The starting design was an antibody Fv modelled against an N-acetyltransferase domain-containing protein.

Target: MVHLFEGDNMNIEYKETHDFTREQLEELFLSVEWSSGHYPDKLVIAMKNFKTVISAWDGDKLIGMICAMDDGIMNAYVHYLLVNPKYHGLKIGRTLVSMIKEHYKDYLRIAVIAYDKELHFYENCGFEKSKDASPMFITSLWT

Starting Fv: VH: EVQLVQSGAEVKKPGSSVKVSCKASGYTFTSYDMHWVRQAPGQGLEWIGYIAASGSYTKYAQKFQGRVTLTSDKSTSTAYMELSSLRSEDTAVYYCARDDIDYAGADVWGQGTTVTVSS VL: DIQMTQSPSSLSASVGDRVTITCRASEHIYDFLSWYQQKPGKVPKLLIYNADSLEEGVPSRFSGSGSGTDFTLTISSLQPEDVATYYCQHLWGATATFGQGTRLEIK

Co-folded model of the target and the binder:
């Protein structure tokens, strides 16, 4: 990673695709320690069903992605935004958010549920923290 | 208070090199990329390049590739720009400016360093 | 390198006028665009980041819009202190080039 500009060109490529191998998804999700990474066969199906999937690549390696559901006209919900920690400092997450914001520029709402440690990041991307609303879950997957 | 303080004015001969320093204070140095920008007399702003917050990589405008080197020293919170093979066209005010690694905008600028290249 | 083209190159307007400055990128830059104000003898000052976000301490009469290749800086009601040169800058990918600038004067 560190040597990417010390004599080599860095080339991170972004794709709009729903097609991923179970191994690509497993590696990415577990790199951020998300429990969904223990269900890579389900993730393959989920990626085909998300309305918008934008991914970041270092060659053939999946290193980041953003996934959204939507109603076609008014509301979009970003459920996954993750970047392999070895690739931090390269504005990949910020870039994925910019791509989603452009995709949904005519929608009335783009929503995300953010961990508290990520609030600054999302606020800098133009999201505003809810004042009186809380996310509510029925889940066994807290990560 | 967040500050970027640059080294003093320089007068140089064509063919020589100049190294400008930019000392940061009042913030976490490793949370911001450092950009270098110049402005020739009566002209607009011209981007030279940046060095990543980590110090691990740099990128330069094509025009300056091969003549400019950007470095940083995290222990002193100081960024450096060295420009070689100076020409009279390099006469300008040189600025450092920080950019948050998550933003698209340089919010704090150094005071500028005048570099004059004349024979 | 991505080229940024501003229009107009210069502009005169009256106090209270709505002023619009445009910036066009030679490639798609999403919302990786900032706007700066520079008064004579001063360092540039960030006005707008991420295309449409107002920097802290900047008067609300300034706003930015656009994404992709076409961007606009708007001053809703021009004030005497807004006399300056305005620059856009992209920060997309590996480079960060500036537009050529727009000089704004009061009639």

VL lay along the target helix running from R94 to E102, while VH reached L90 and K91 in the preceding loop, along with R94 and the nearby helical residues F121 and N124. Numbering runs sequentially along each chain, and binder residues are labelled VH or VL.

All structures and binding effects here were computed, and none were measured. Each variant was compared with the reference, the best design up to that point, and its swap was kept only if it came out ahead.

## VL H28N

VL H28, in CDR-L1, rested against target E102 and hydrogen-bonded to it. Within the binder, the swap to asparagine decreased predicted affinity.

The variant could not be placed on the target with confidence. Asparagine can also donate a hydrogen bond, so the ring's reach or flat surface may have mattered.

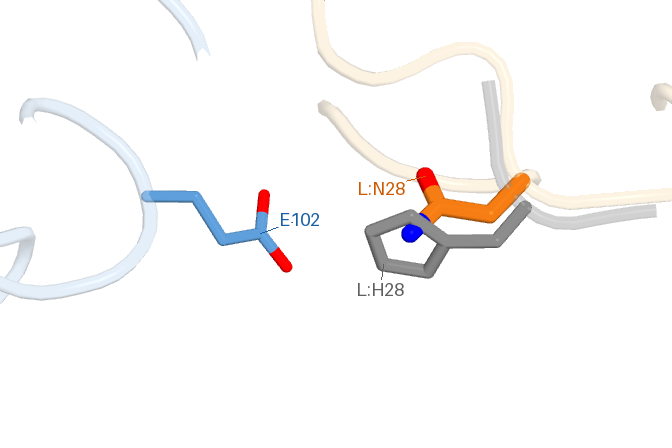
VL H28N near target E102, with the old side chain in gray, the new one in orange and target residues in blue. Throughout, dashed lines are the polar contacts of just the one model drawn; the discussion ignores those that don't recur across predictions.

## VL Y30H

Also in CDR-L1, VL Y30 lay across target S98, M99 and E102. With histidine there, the binder ended up binding worse in the prediction.

No reliable pose emerged. A smaller, more polar ring plausibly covered this patch of helix less well.

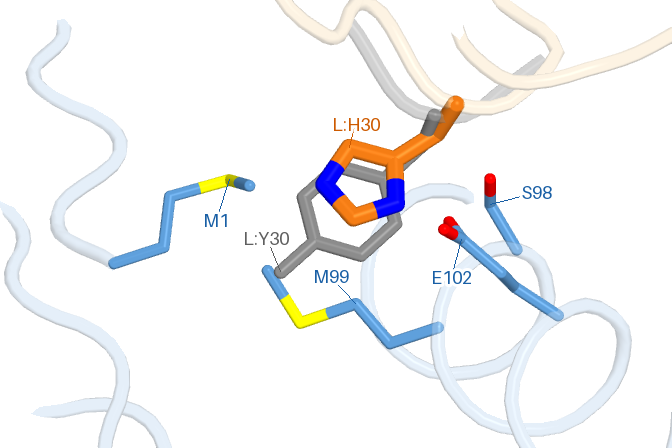
VL Y30H with target M1, S98, M99 and E102.

## VL W92E

VL W92, in CDR-L3, leaned on target T95. Introducing glutamate lowered the computed affinity.

The binding arrangement was again uncertain. Replacing a broad aromatic face with a charge probably removed useful nonpolar contact.

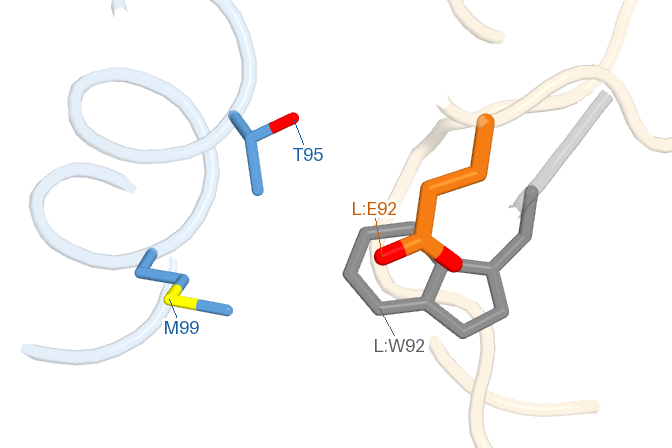
VL W92E with target T95 and M99.

## VL H28E

This swap put an acid in place of VL H28, the hydrogen-bond partner of target E102. With it, binding was expected to be poorer.

The model gave no dependable pose. Two neighboring carboxylates would likely repel, though the asparagine result suggested that losing histidine was costly in itself.

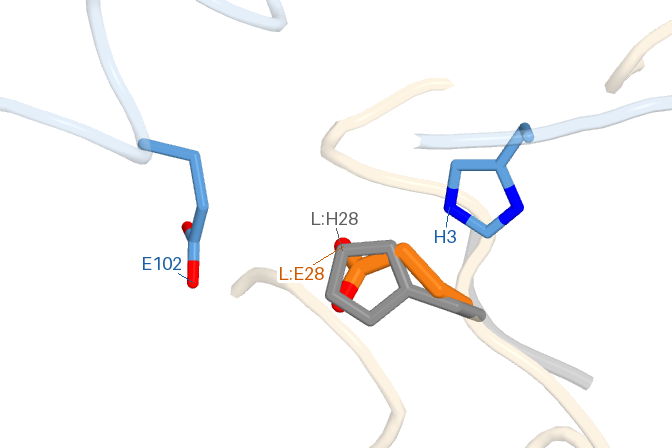
VL H28E with target H3 and E102.

## VL L91D

VL L91, in CDR-L3, had no consistent contact with the target. The complex bearing aspartate there was predicted to be tighter, and this variant became the reference.

VL D91 formed a salt bridge with target R94. The gain probably came from giving an idle position a charge complementary to the arginine.

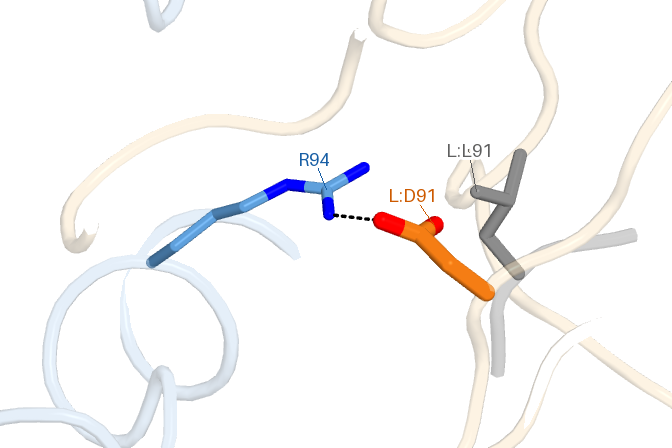
VL L91D with target R94.

## VL F32M

VL F32, in CDR-L1, sat against target R94, T95 and S98. It would seem from the modelling that methionine left affinity much higher, so F32M joined L91D in the reference.

Methionine touched the same residues, but the pose shifted. VH A52 met target G89, while VH Y57 gained contact with Y87 and a hydrogen bond to the K86 backbone. A flexible side chain in place of a rigid ring may have let VH settle against the target loop.

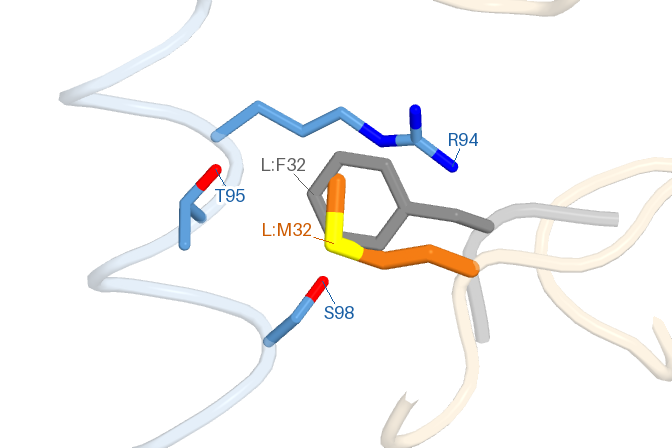
VL F32M with target R94, T95 and S98.

## VH D102R

In the reference, VH D102 of CDR-H3 rested on target F121. Reversing its charge with arginine decreased the binder's predicted affinity.

The arginine kept the F121 contact and added a salt bridge to target E118 and a hydrogen bond to the K117 backbone. These contacts did not explain the decline, a reminder that extra interactions need not add up to a better design.

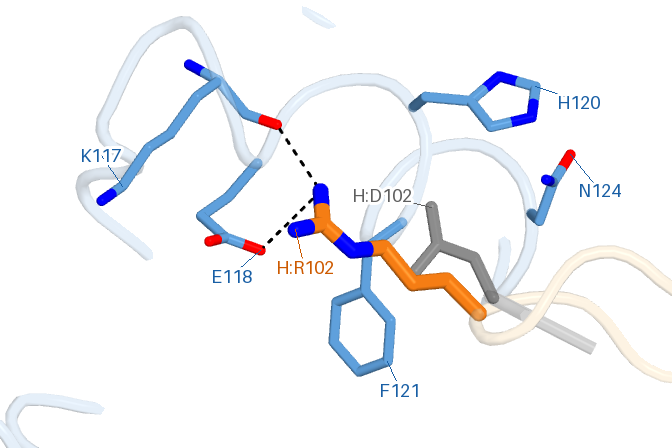
VH D102R with target K117, E118, H120, F121 and N124.

## VH Y103P

Next along CDR-H3, VH Y103 by now only grazed target K91 and R94. As for proline, the binder was predicted to bind better with it, and the swap was carried forward.

Proline nestled against both residues, and VH Y50 also gained contact with K91, although VL D91 lost a salt bridge it had been making to that lysine. The compact ring may have fitted the nonpolar stems of these side chains while stiffening the loop.

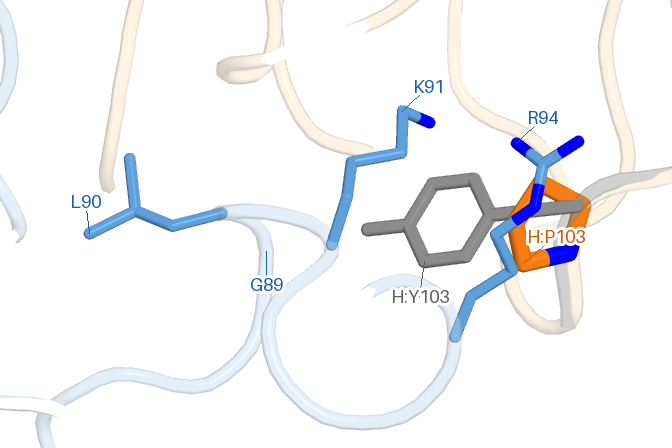
VH Y103P with target G89, L90, K91 and R94.

## VL D91P

VL D91 held its salt bridge to target R94. Introducing proline sharply reduced the modelled affinity.

Proline made no lasting target contact. VL D31 picked up a bridge to R94, but VL M32 lost its contact with that arginine, VL W92 left target Y14, and VH K59 lost its hydrogen bond to the M10 backbone. Besides removing the charge, proline may have distorted CDR-L3.

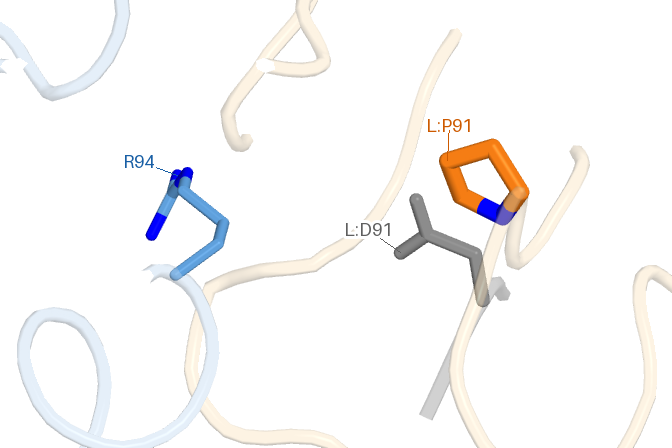
VL D91P with target R94.

## VH T58S

VH T58, in CDR-H2, brushed target G7 and D8. With serine in its place, binding was expected to be comparable, and threonine stayed.

Serine lightly touched only D8. At this edge of the interface, the missing methyl group apparently mattered little.

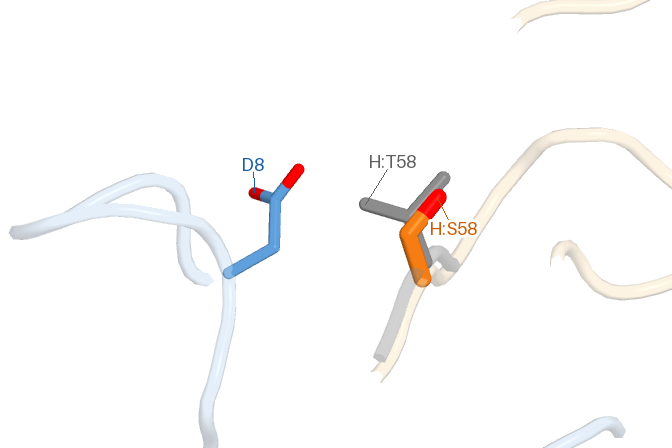
VH T58S with target D8.

## VH D99K

VH D99, in CDR-H3, had begun with a salt bridge to target K91 but now only skimmed it. The complex bearing lysine there was predicted to be far looser than the reference.

The new lysine found no stable partner. Despite some gains elsewhere, VH Y50 lost K91, and VH D102 and A104 lost their contacts with target N124. A positive charge near K91 probably unsettled the region, so even a marginal contact was not free to change.

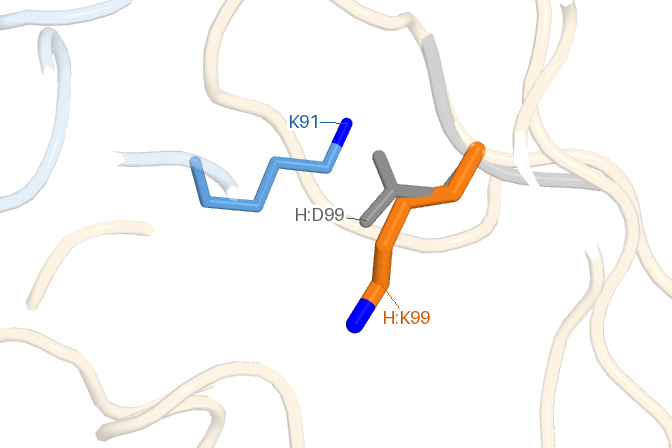
VH D99K with target K91.

## VL W92Y

VL W92 now touched target Y14 as well as T95. It would seem that tyrosine left computed affinity about where it was, so tryptophan remained.

Tyrosine kept T95 and traded Y14 for M99. Together with the earlier glutamate variant, this suggested that an aromatic face mattered more than which ring supplied it.

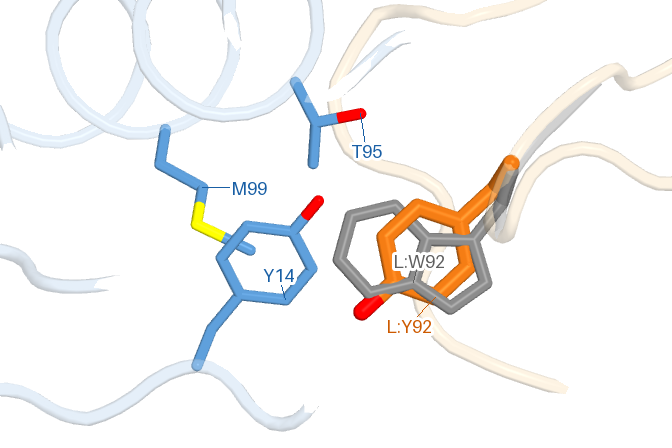
VL W92Y with target Y14, T95 and M99.

## VL D91Y

Here tyrosine replaced VL D91, the salt-bridge partner of target R94. The change decreased the binder's predicted affinity.

Tyrosine made only glancing contact with R94, and VL D31 again bridged to the arginine without making up the loss. Aspartate had outdone leucine, proline and tyrosine, which pointed to its charge as the useful feature.

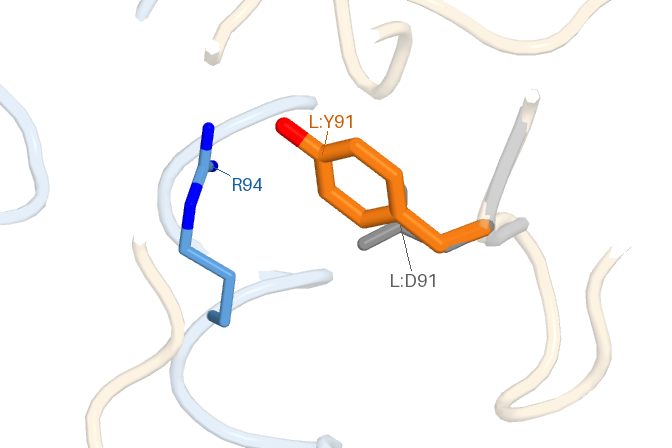
VL D91Y with target R94.

## VH D100L

VH D100, in CDR-H3, lay against target H120 and hydrogen-bonded to it. With leucine, the binder ended up binding much worse in the model.

Leucine lost H120 and merely brushed target K91. The loop's contacts were reshuffled, with VH D102 also leaving H120, and VH Y50 lost K91. The aspartate's hydrogen bond, which a leucine side chain cannot make, probably helped position CDR-H3.

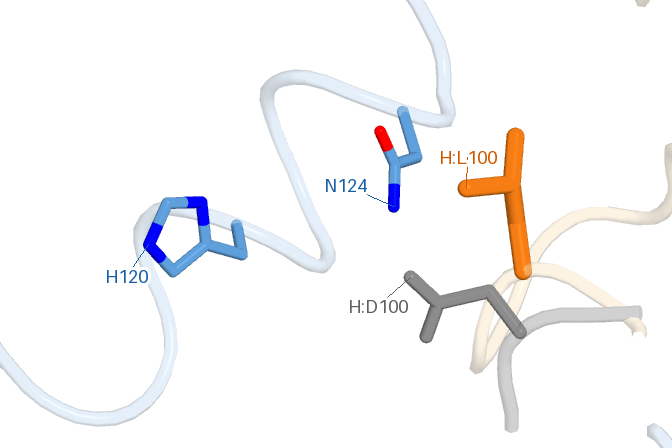
VH D100L with target H120 and N124.

## VH P103T

VH P103 was tucked against target K91 and R94. Introducing threonine lowered the expected affinity.

Threonine made a backbone hydrogen bond to K91 and touched target N124, but VH Y50 lost K91 and VH D102 lost its contacts with H120 and N124. With both tyrosine and threonine trailing proline, a constrained backbone looked like the probable advantage.

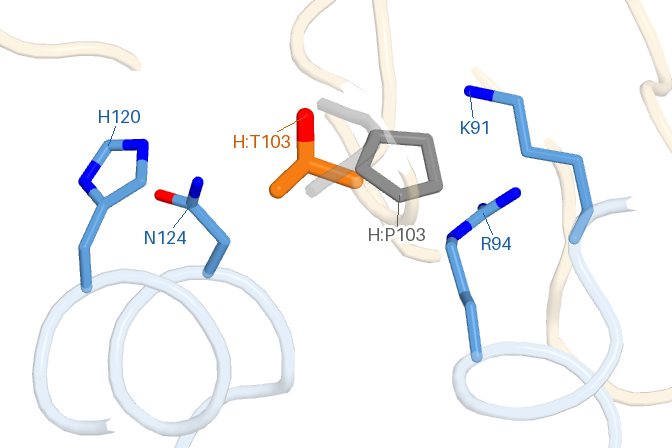
VH P103T with target K91, R94, H120 and N124.

## VH Y57F

VH Y57, in CDR-H2, covered target G7, M10 and Y87 through L90, and hydrogen-bonded to the K86 backbone. With phenylalanine, binding was predicted to be similar, and tyrosine was retained.

The hydrogen bond disappeared while the ring's other contacts survived, suggesting that the ring did most of the work.

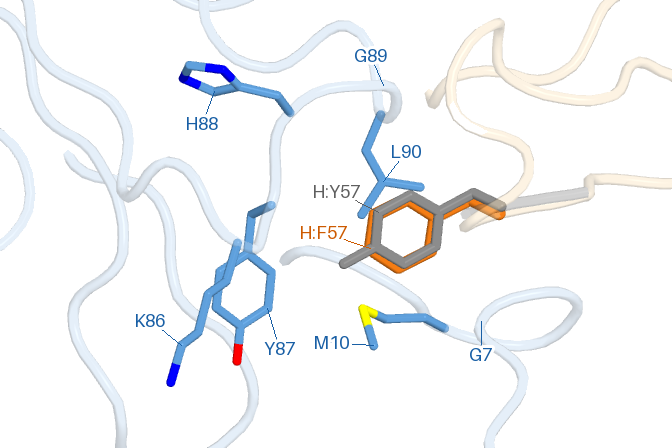
VH Y57F with target G7, M10, K86, Y87, H88, G89 and L90.

## The final design

The best design carried VL L91D, VL F32M and VH Y103P. It was predicted to bind far better than the start, with a confidently modelled interface.

Final Fv: VH: EVQLVQSGAEVKKPGSSVKVSCKASGYTFTSYDMHWVRQAPGQGLEWIGYIAASGSYTKYAQKFQGRVTLTSDKSTSTAYMELSSLRSEDTAVYYCARDDIDPAGADVWGQGTTVTVSS VL: DIQMTQSPSSLSASVGDRVTITCRASEHIYDMLSWYQQKPGKVPKLLIYNADSLEEGVPSRFSGSGSGTDFTLTISSLQPEDVATYYCQHDWGATATFGQGTRLEIK

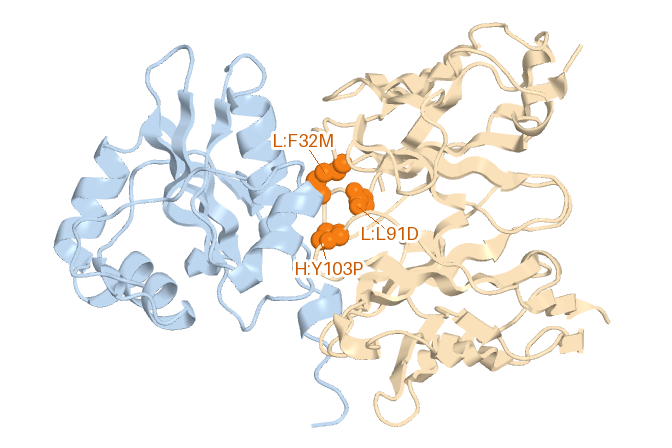
The final complex, with the target in pale blue, the binder in pale orange and the side chains that differ from the start as orange spheres.

## What this target wants

The predictions favored acidic partners for target K91 and R94. In the final model, VH D33 bridged to K91 and VL D91 to R94, with aspartate also preferred at VH 99 near K91. Proline at VH 103 fitted against both basic residues, while VH D100 and D102 engaged the helix bearing H120, F121 and N124.

Along the R94 to E102 helix, the models favored flexible methionine at VL 32, tyrosine at VL 30, histidine at VL 28 facing E102, and tryptophan or tyrosine at VL 92 over T95. The target loop from Y87 to L90 suited an aromatic ring at VH 57, with or without a hydroxyl, and VH 58 accepted threonine or serine.

The swaps the predictions argued against were positive charges at VH 99 and 102, acids at VL 28 and 92, and uncharged replacements for the aspartates at VL 91 and VH 100.